Engineer: How does a nanobody grip a patch where aromatic and aliphatic side chains, which tend to avoid water, lie among polar groups that need partners? That is the problem on this thioredoxin family protein from Pseudomonadota.

The target is: MPTNPLQLTVYLRRYCHLCHDLLAKLQPYQQQFGLQISEIDIDTDPLLEERYGTLIPVLTDANGEEICHYFLDEAVFTAYLAKIR

The starting nanobody is: EVQVVESGGGLVQPGGSLRLSCAASGFTLPFRLYLVAWYRQAPGNQHERVAIIVDDGITNYRDSVKGRFTISRDNAKNTGYLQMNSLKSEDTAVYYCATELAPAIATSDSEEYWGQGTQVTVSS

Structure prediction before any mutation:
């Protein structure tokens, strides 16, 4: 079955200023393109903390592949969005 | 006690260059564990972030300064830098250095530390 390319995930921590910045920069795209963004607190799962703990915030596609981390690079992200329409 | 001190501001003509320094001291953890950001504030405006650098050299810039400003750091000297080239009158502001623990190790007790600011004036 094809994955939903509009389903994105942000791995984050609740106390993370960069995480909140990335979510804020995503909001216009979420509204414009109908993105389904899941927020996952990595402190709820030791495996997630081990995998992402030094990289948060991490934006991934539906297959779990990283789109970007730390910052939303809007040029990279809009290129991603153009590919998946 | 933690101190963050900016220097390198001044008066410069349009098209000129300045290099700002951010000297940090008094941290109980190694400086490399802190992200460094440069903010600026013109009179009557809110602070805006112009550049940020994290420990692994990953950087991000405000669109209006991309290609003109370069943020860097020297962890051995506990110092961050902002190289500002091709300065424009709209870059006139007080520039502040801010530091905080990187997201990987931040807790609910993490604080931002700000300097006093250094004035940059771009005028013919």
């Amino acid at each position: 079955m094809p994955t939903n390319p509009l389903q994105l995930t942000v791995y984050l921590r609740r106390y993370c200023h960069l995480c909140h910045d990335l979510l804020a920069k995503l909001q216009p795209y979420q509204q414009q393109f109908g993105l389904q963004i899941s927020e996952i607190d990595i402190d709820t799962d030791p495996l997630l903390e081990e995998r992402y703990g030094t990289l948060i915030p991490v934006l991934t596609d539906a297959n779990g592949e990283e789109i970007c981390h730390y910052f939303l690079d809007e040029a990279v992200f809009t290129a991603y969005l153009a590919k998946i329409r | 006690e933690v101190q963050v001190v900016e220097s390198g501001g001044g008066l410069v003509q349009p098209g000129g260059s300045l290099r700002l320094s951010c000297a940090a001291s008094g941290f109980t953890l190694p400086f490399r564990l802190y992200l460094v950001a440069w903010y600026r504030q013109a009179p009557g405006n809110q602070h805006e972030r112009v550049a940020i650098i994290v420990d692994d050299g990953i950087t991000n810039y405000r669109d209006s300064v991309k290609g003109r400003f370069t943020i860097s750091r020297d962890n051995a000297k506990n110092t961050g830098y902002l190289q500002m080239n091709s300065l424009k009158s709209e870059d006139t502001a007080v520039y502040y250095c801010a530091t905080e623990l990187a997201p990987a190790i931040a807790t609910s007790d993490s604080e931002e530390y700000w300097g006093q600011g250094t004035q940059v004036t771009v005028s013919s």

Analyst: Every structure and outcome here is computed rather than measured, with each model judged at its binding interface. Numbering is sequential along each chain, not by an antibody scheme.

Engineer: The start is the current lead. What does P103W do in the binder's CDR3 loop?

Analyst: The start has no reliable placement on the target, so P103 has no assignable contacts. Computed binding goes down. The placement stays uncertain, leaving the loss unexplained.

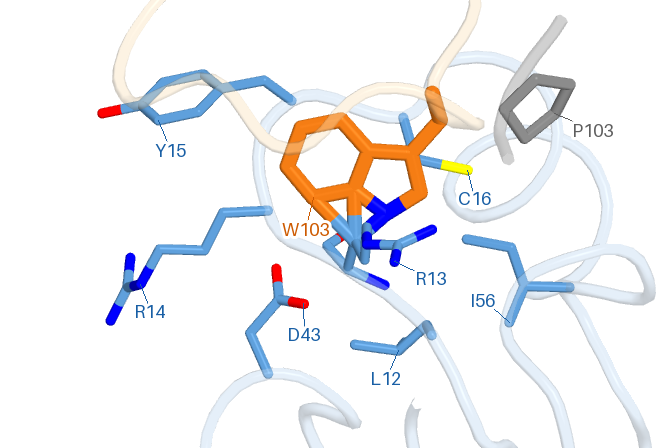
Binder substitution P103W, with the old side chain gray, the new one orange, and target residues including R13, Y15, C16 and I56 blue. Dashes in these pictures mark polar contacts in a single prediction; a bond that most other predictions lack is treated as absent in the text.

Engineer: And D56M, in CDR2?

Analyst: The partners of D56 are likewise unknown. Predicted binding is essentially unchanged, with still no dependable pose, so the start remains the current lead.

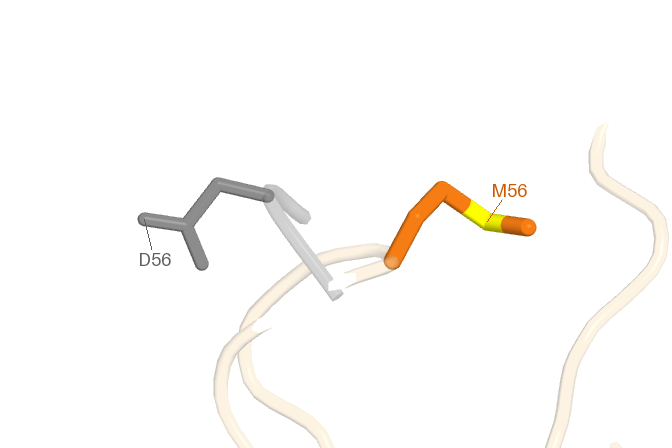
D56M, with the old binder laid onto the new pose and no target residue near enough to draw.

Engineer: What about removing a CDR2 side chain with N60G?

Analyst: N60 cannot be placed against the target either. The candidate is a poorer predicted binder. Glycine may loosen the backbone, but the complex is too uncertain to tell.

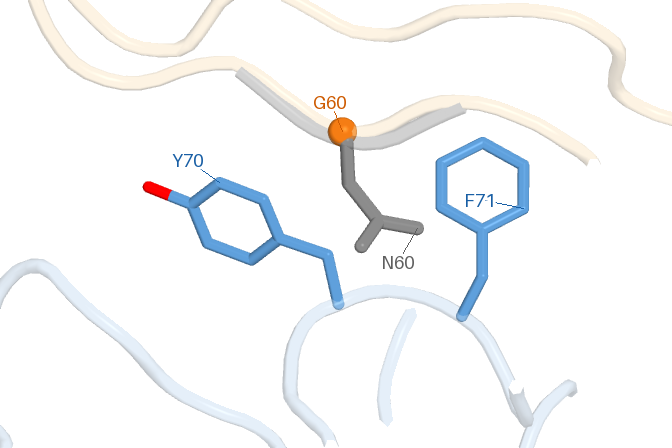
N60G near target Y70 and F71, with the old binder laid onto the new pose.

Engineer: E112I trades a CDR3 charge for a hydrocarbon. What follows?

Analyst: E112 has no trustworthy contacts to compare. Predicted binding is improved, and this becomes the current lead. The nanobody now takes a defined position, with its I112 against target H17. A nonpolar side chain probably suits that ring better than a strongly hydrated carboxylate.

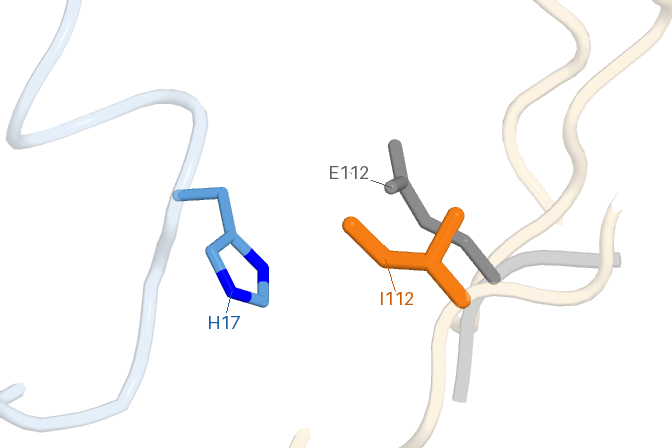
E112I beside target H17.

Engineer: On that background, what does I58T do?

Analyst: I58, in CDR2, rests against target Y70 and F71. Computed binding goes up, and the substitution is carried forward. T58 touches only Y70, but binder D56 now packs against that tyrosine and hydrogen-bonds to it. The smaller, more polar threonine may let its neighbour settle into place.

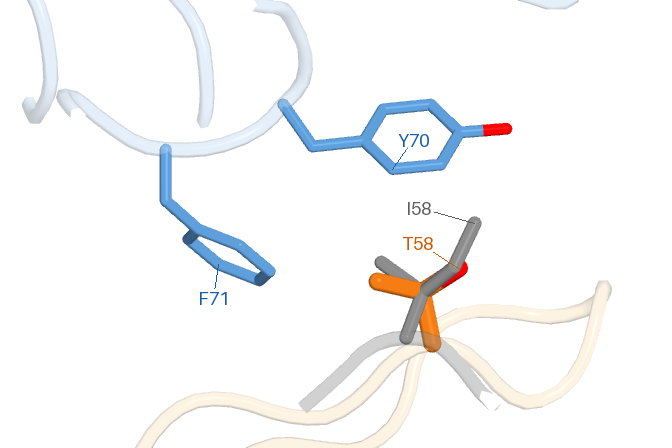
I58T with target Y70 and F71.

Engineer: Suppose T58V swaps the hydroxyl for a methyl.

Analyst: T58 lies against target Y70. The swap brings a predicted loss. Valine keeps that contact, but binder D56 loses both its hydrogen bond and its packing with Y70. Since valine and threonine are similar in shape, the hydroxyl seems to matter, perhaps by helping position the loop.

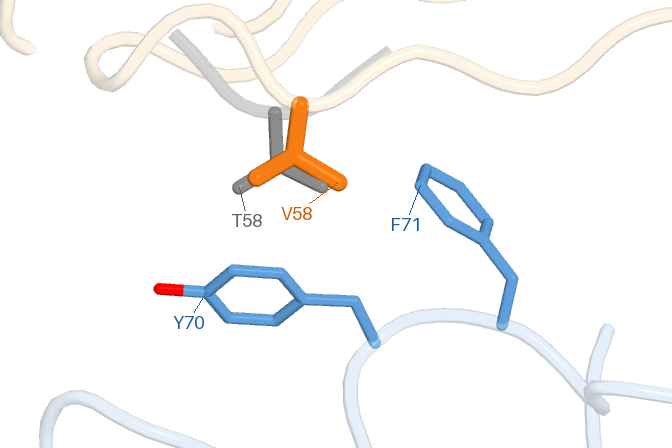
T58V with target Y70 and F71.

Engineer: D56E keeps the charge and adds a methylene. How does it fare?

Analyst: D56 touches and hydrogen-bonds to target Y70. Glutamate is disfavored by the calculation. It makes no consistent target contact, which suggests that charge is insufficient without the appropriate reach.

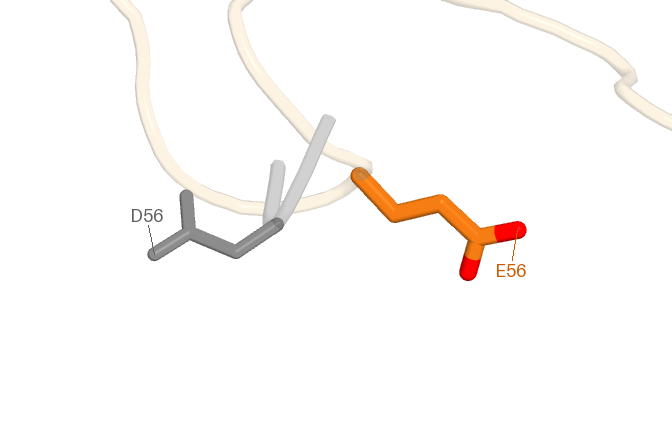
D56E, with the old binder laid onto the new pose and no target residue within drawing range.

Engineer: What about a long, positive side chain, with T58R?

Analyst: Again the threonine starts against target Y70. Computed binding goes down sharply. R58 still touches Y70 and adds a hydrogen bond to target H69, while binder A104 meets target T54. However, binder D56 loses its hold on Y70, and A104 loses its backbone hydrogen bond to target R13. The new contacts apparently cannot repay those disrupted in both loops.

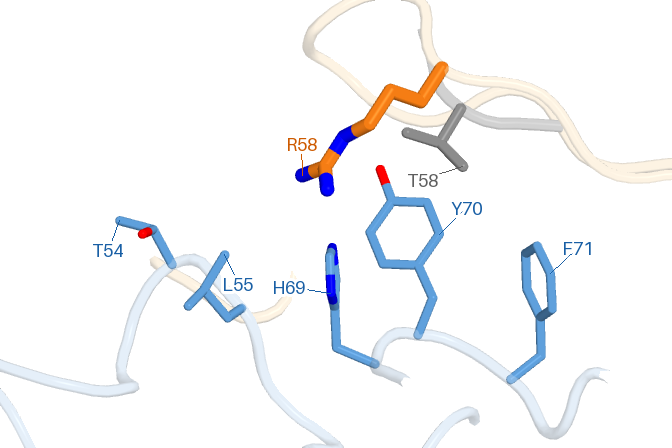
T58R among target T54, L55, H69, Y70 and F71.

Engineer: And I52E, elsewhere in CDR2?

Analyst: I52 sits against target F71. The predicted loss is large, and the nanobody no longer has a reliable placement. Burying a carboxylate against phenylalanine would strip away its water without supplying a polar partner, which is the likely cost.

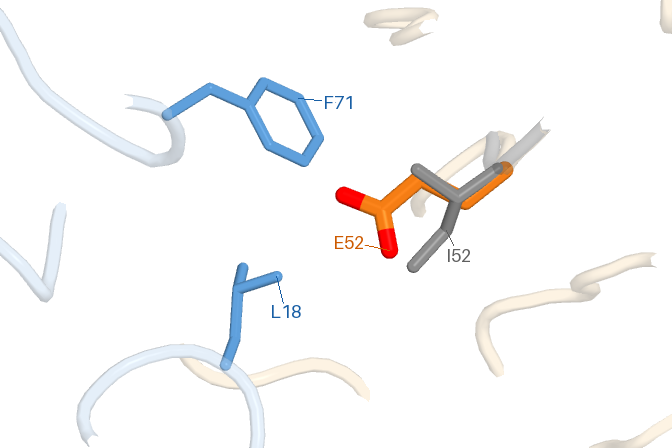
I52E near target L18 and F71, with the variant laid onto the earlier design's pose.

Engineer: What happens with D56I?

Analyst: The aspartate offers target Y70 both packing and a hydrogen bond. Predicted binding is reduced. Isoleucine retains only the packing, pointing to the hydrogen bond as the more valuable part.

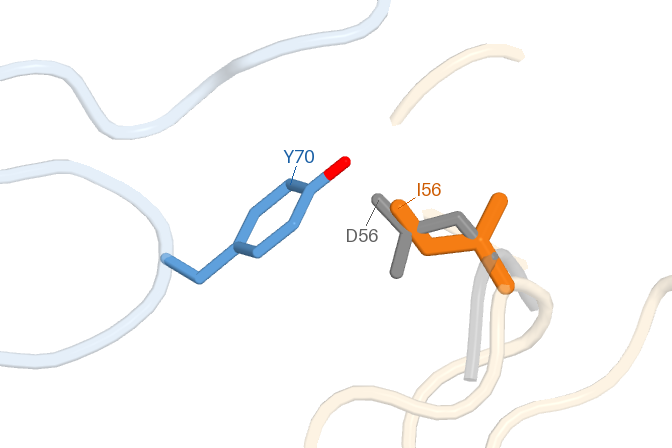
D56I beside target Y70.

Engineer: How does D56T compare?

Analyst: It replaces the same partner of target Y70, and predicted binding is about unchanged. T56 keeps a hydrogen bond to the tyrosine without the packing, so a short polar side chain appears sufficient. The current lead retains D56.

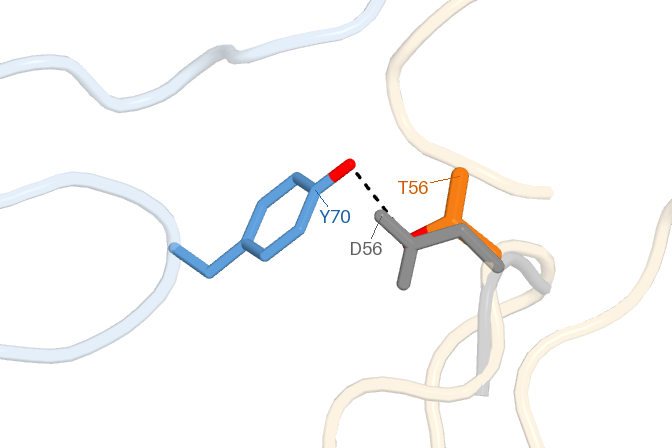
D56T beside target Y70.

Engineer: Back in CDR3, what does I105Y do?

Analyst: I105 only grazes target R13. This candidate is a better predicted binder and becomes the current lead. Y105 also just brushes R13, so the contacts do not explain the gain.

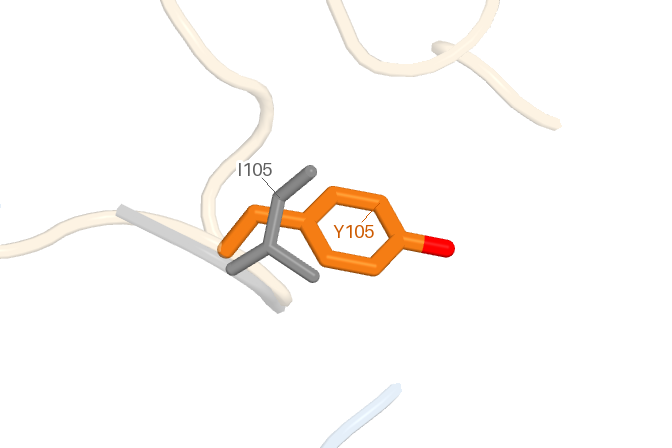
I105Y, with no target residue close enough to be drawn.

Engineer: With Y105 in place, what about N60V?

Analyst: N60 now lies against target F71. Valine is strongly disfavored by the calculation, although it still touches F71 and binder L35 gains contact with target L18. Those contacts give no explanation. Branching near the backbone or lost polarity might be responsible.

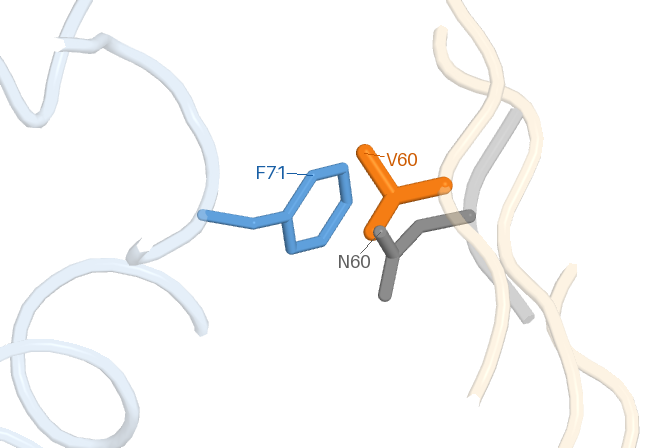
N60V beside target F71.

Engineer: And N60D?

Analyst: Starting from the same contact with target F71, computed binding holds about level, and the current lead keeps N60. Aspartate also rests on F71. Given the glycine and valine results, this position seems to prefer asparagine's shape and polarity, with or without a negative charge.

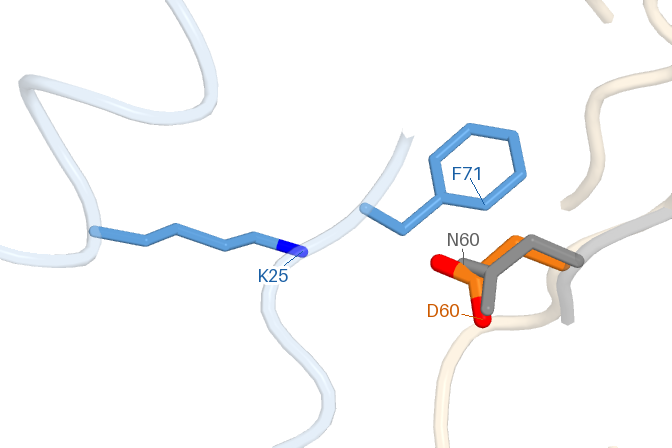
N60D with target K25 and F71.

Engineer: What if I112H puts a ring into CDR3?

Analyst: I112 presses against target H17. The result is a predicted loss. Binder H112 makes only glancing contact with H17, so the aliphatic side chain probably fits that surface better than the more polar ring.

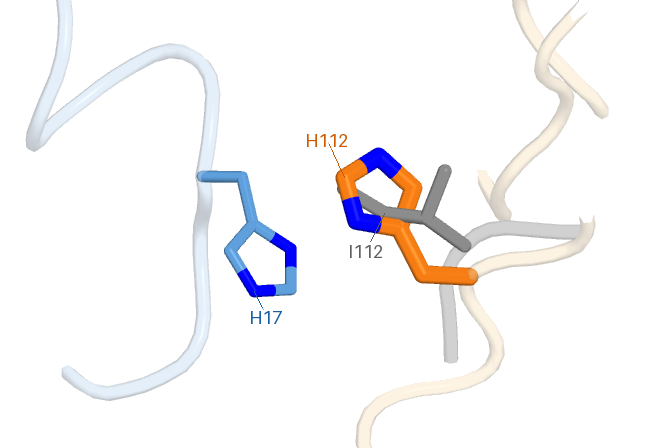
I112H beside target H17.

Engineer: How does A106W fare in the same loop?

Analyst: A106 lightly brushes target R13, Y15 and C16. Predicted binding is greatly reduced. Tryptophan packs against those residues and target R14, and binder A104 reaches target T54, but binder S108 loses its contact with Y15. The added bulk may push the loop out of a better arrangement.

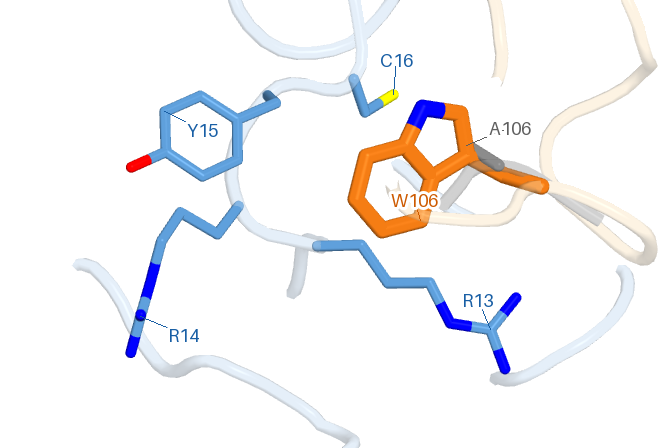
A106W among target R13, R14, Y15 and C16.

Engineer: What does P103W do when made in the current lead?

Analyst: Here P103 nestles against target C16, L18 and I56, and its backbone hydrogen-bonds to target R13. Computed binding drops steeply, and the pose becomes uncertain. Tryptophan is probably too large for this spot, and it lacks proline's restraint on the backbone.

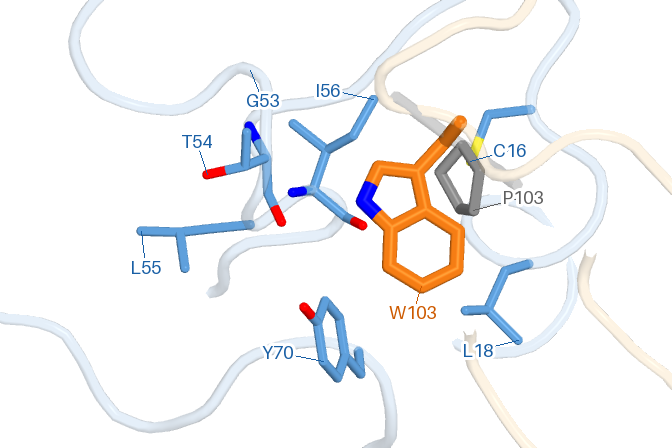
P103W with target residues including C16, L18, I56 and Y70.

Engineer: What about D56L in CDR2?

Analyst: D56 has its hydrogen bond and packing with target Y70. Leucine makes a poorer predicted binder. It only skims target T54 and Y70, and its side chain cannot hydrogen-bond, which fits the isoleucine result. Methionine may have been neutral earlier because the start had no settled bond to lose.

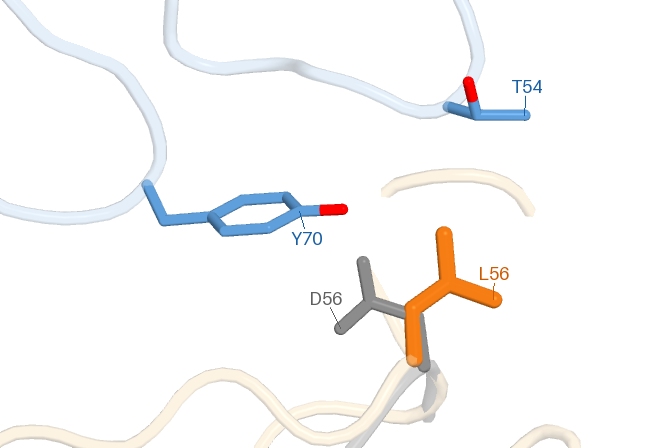
D56L with target T54 and Y70.

Engineer: And P103E in CDR3?

Analyst: The proline lies on target C16, L18 and I56, with its backbone bonded to target R13. There is a large predicted loss, and no dependable pose remains. A flexible, charged side chain seems ill suited to that nonpolar patch. Together with the tryptophan results, this suggests that proline's compact, rigid ring matters.

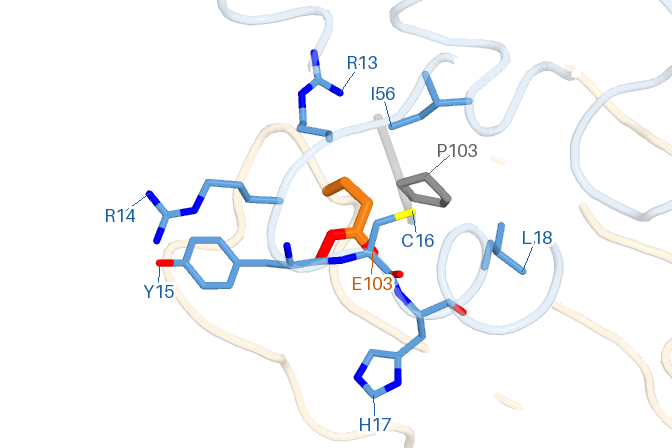
P103E with target residues including R13, C16, L18 and I56.

Engineer: Which design ranks best overall?

Analyst: The one carrying I58T+I105Y+E112I. It is a far better predicted binder than the start, though its modelled interface is only moderately confident.

Its sequence is: EVQVVESGGGLVQPGGSLRLSCAASGFTLPFRLYLVAWYRQAPGNQHERVAIIVDDGTTNYRDSVKGRFTISRDNAKNTGYLQMNSLKSEDTAVYYCATELAPAYATSDSEIYWGQGTQVTVSS

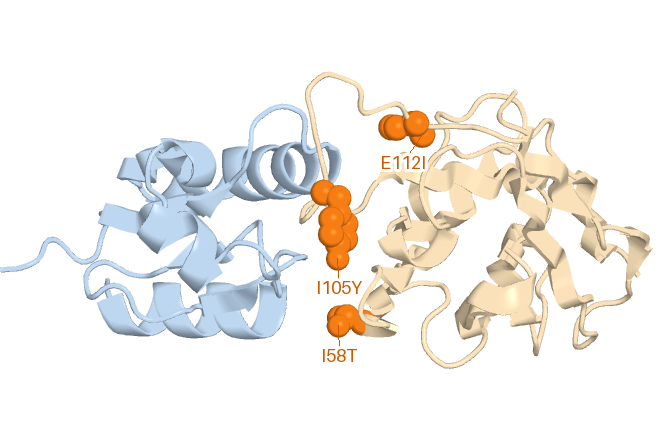
The whole final complex, with the target pale blue, the binder pale orange, and the side chains from I58T+I105Y+E112I as orange spheres.

Engineer: So what does this target want from a binder?

Analyst: In CDR3, the predictions favor compact P103 on target C16, L18 and I56, with the backbones of binder P103 and A104 hydrogen-bonded to target R13. They favor aliphatic I112 against target H17, small A106 and, for unclear reasons, Y105. Binder E100 also hydrogen-bonds to target H17, binder S108 rests on target Y15, and framework R49 forms a salt bridge with target D21, although no candidate varies those positions.

In CDR2, they favor nonpolar I52 and asparagine or aspartate at position 60 against target F71. Around target Y70, alongside the unvaried binder V54, they favor T58 and a short hydrogen-bonding side chain, aspartate or threonine, at binder position 56.

They disfavor glutamate at binder positions 52 and 103, tryptophan at 103 and 106, arginine or pure hydrocarbon at 58, glutamate, isoleucine or leucine at 56, glycine or valine at 60, and glutamate or histidine at 112. Above all, they favor preserving the fit to target R13, Y70 and the nonpolar surfaces nearby over adding contacts that disturb it.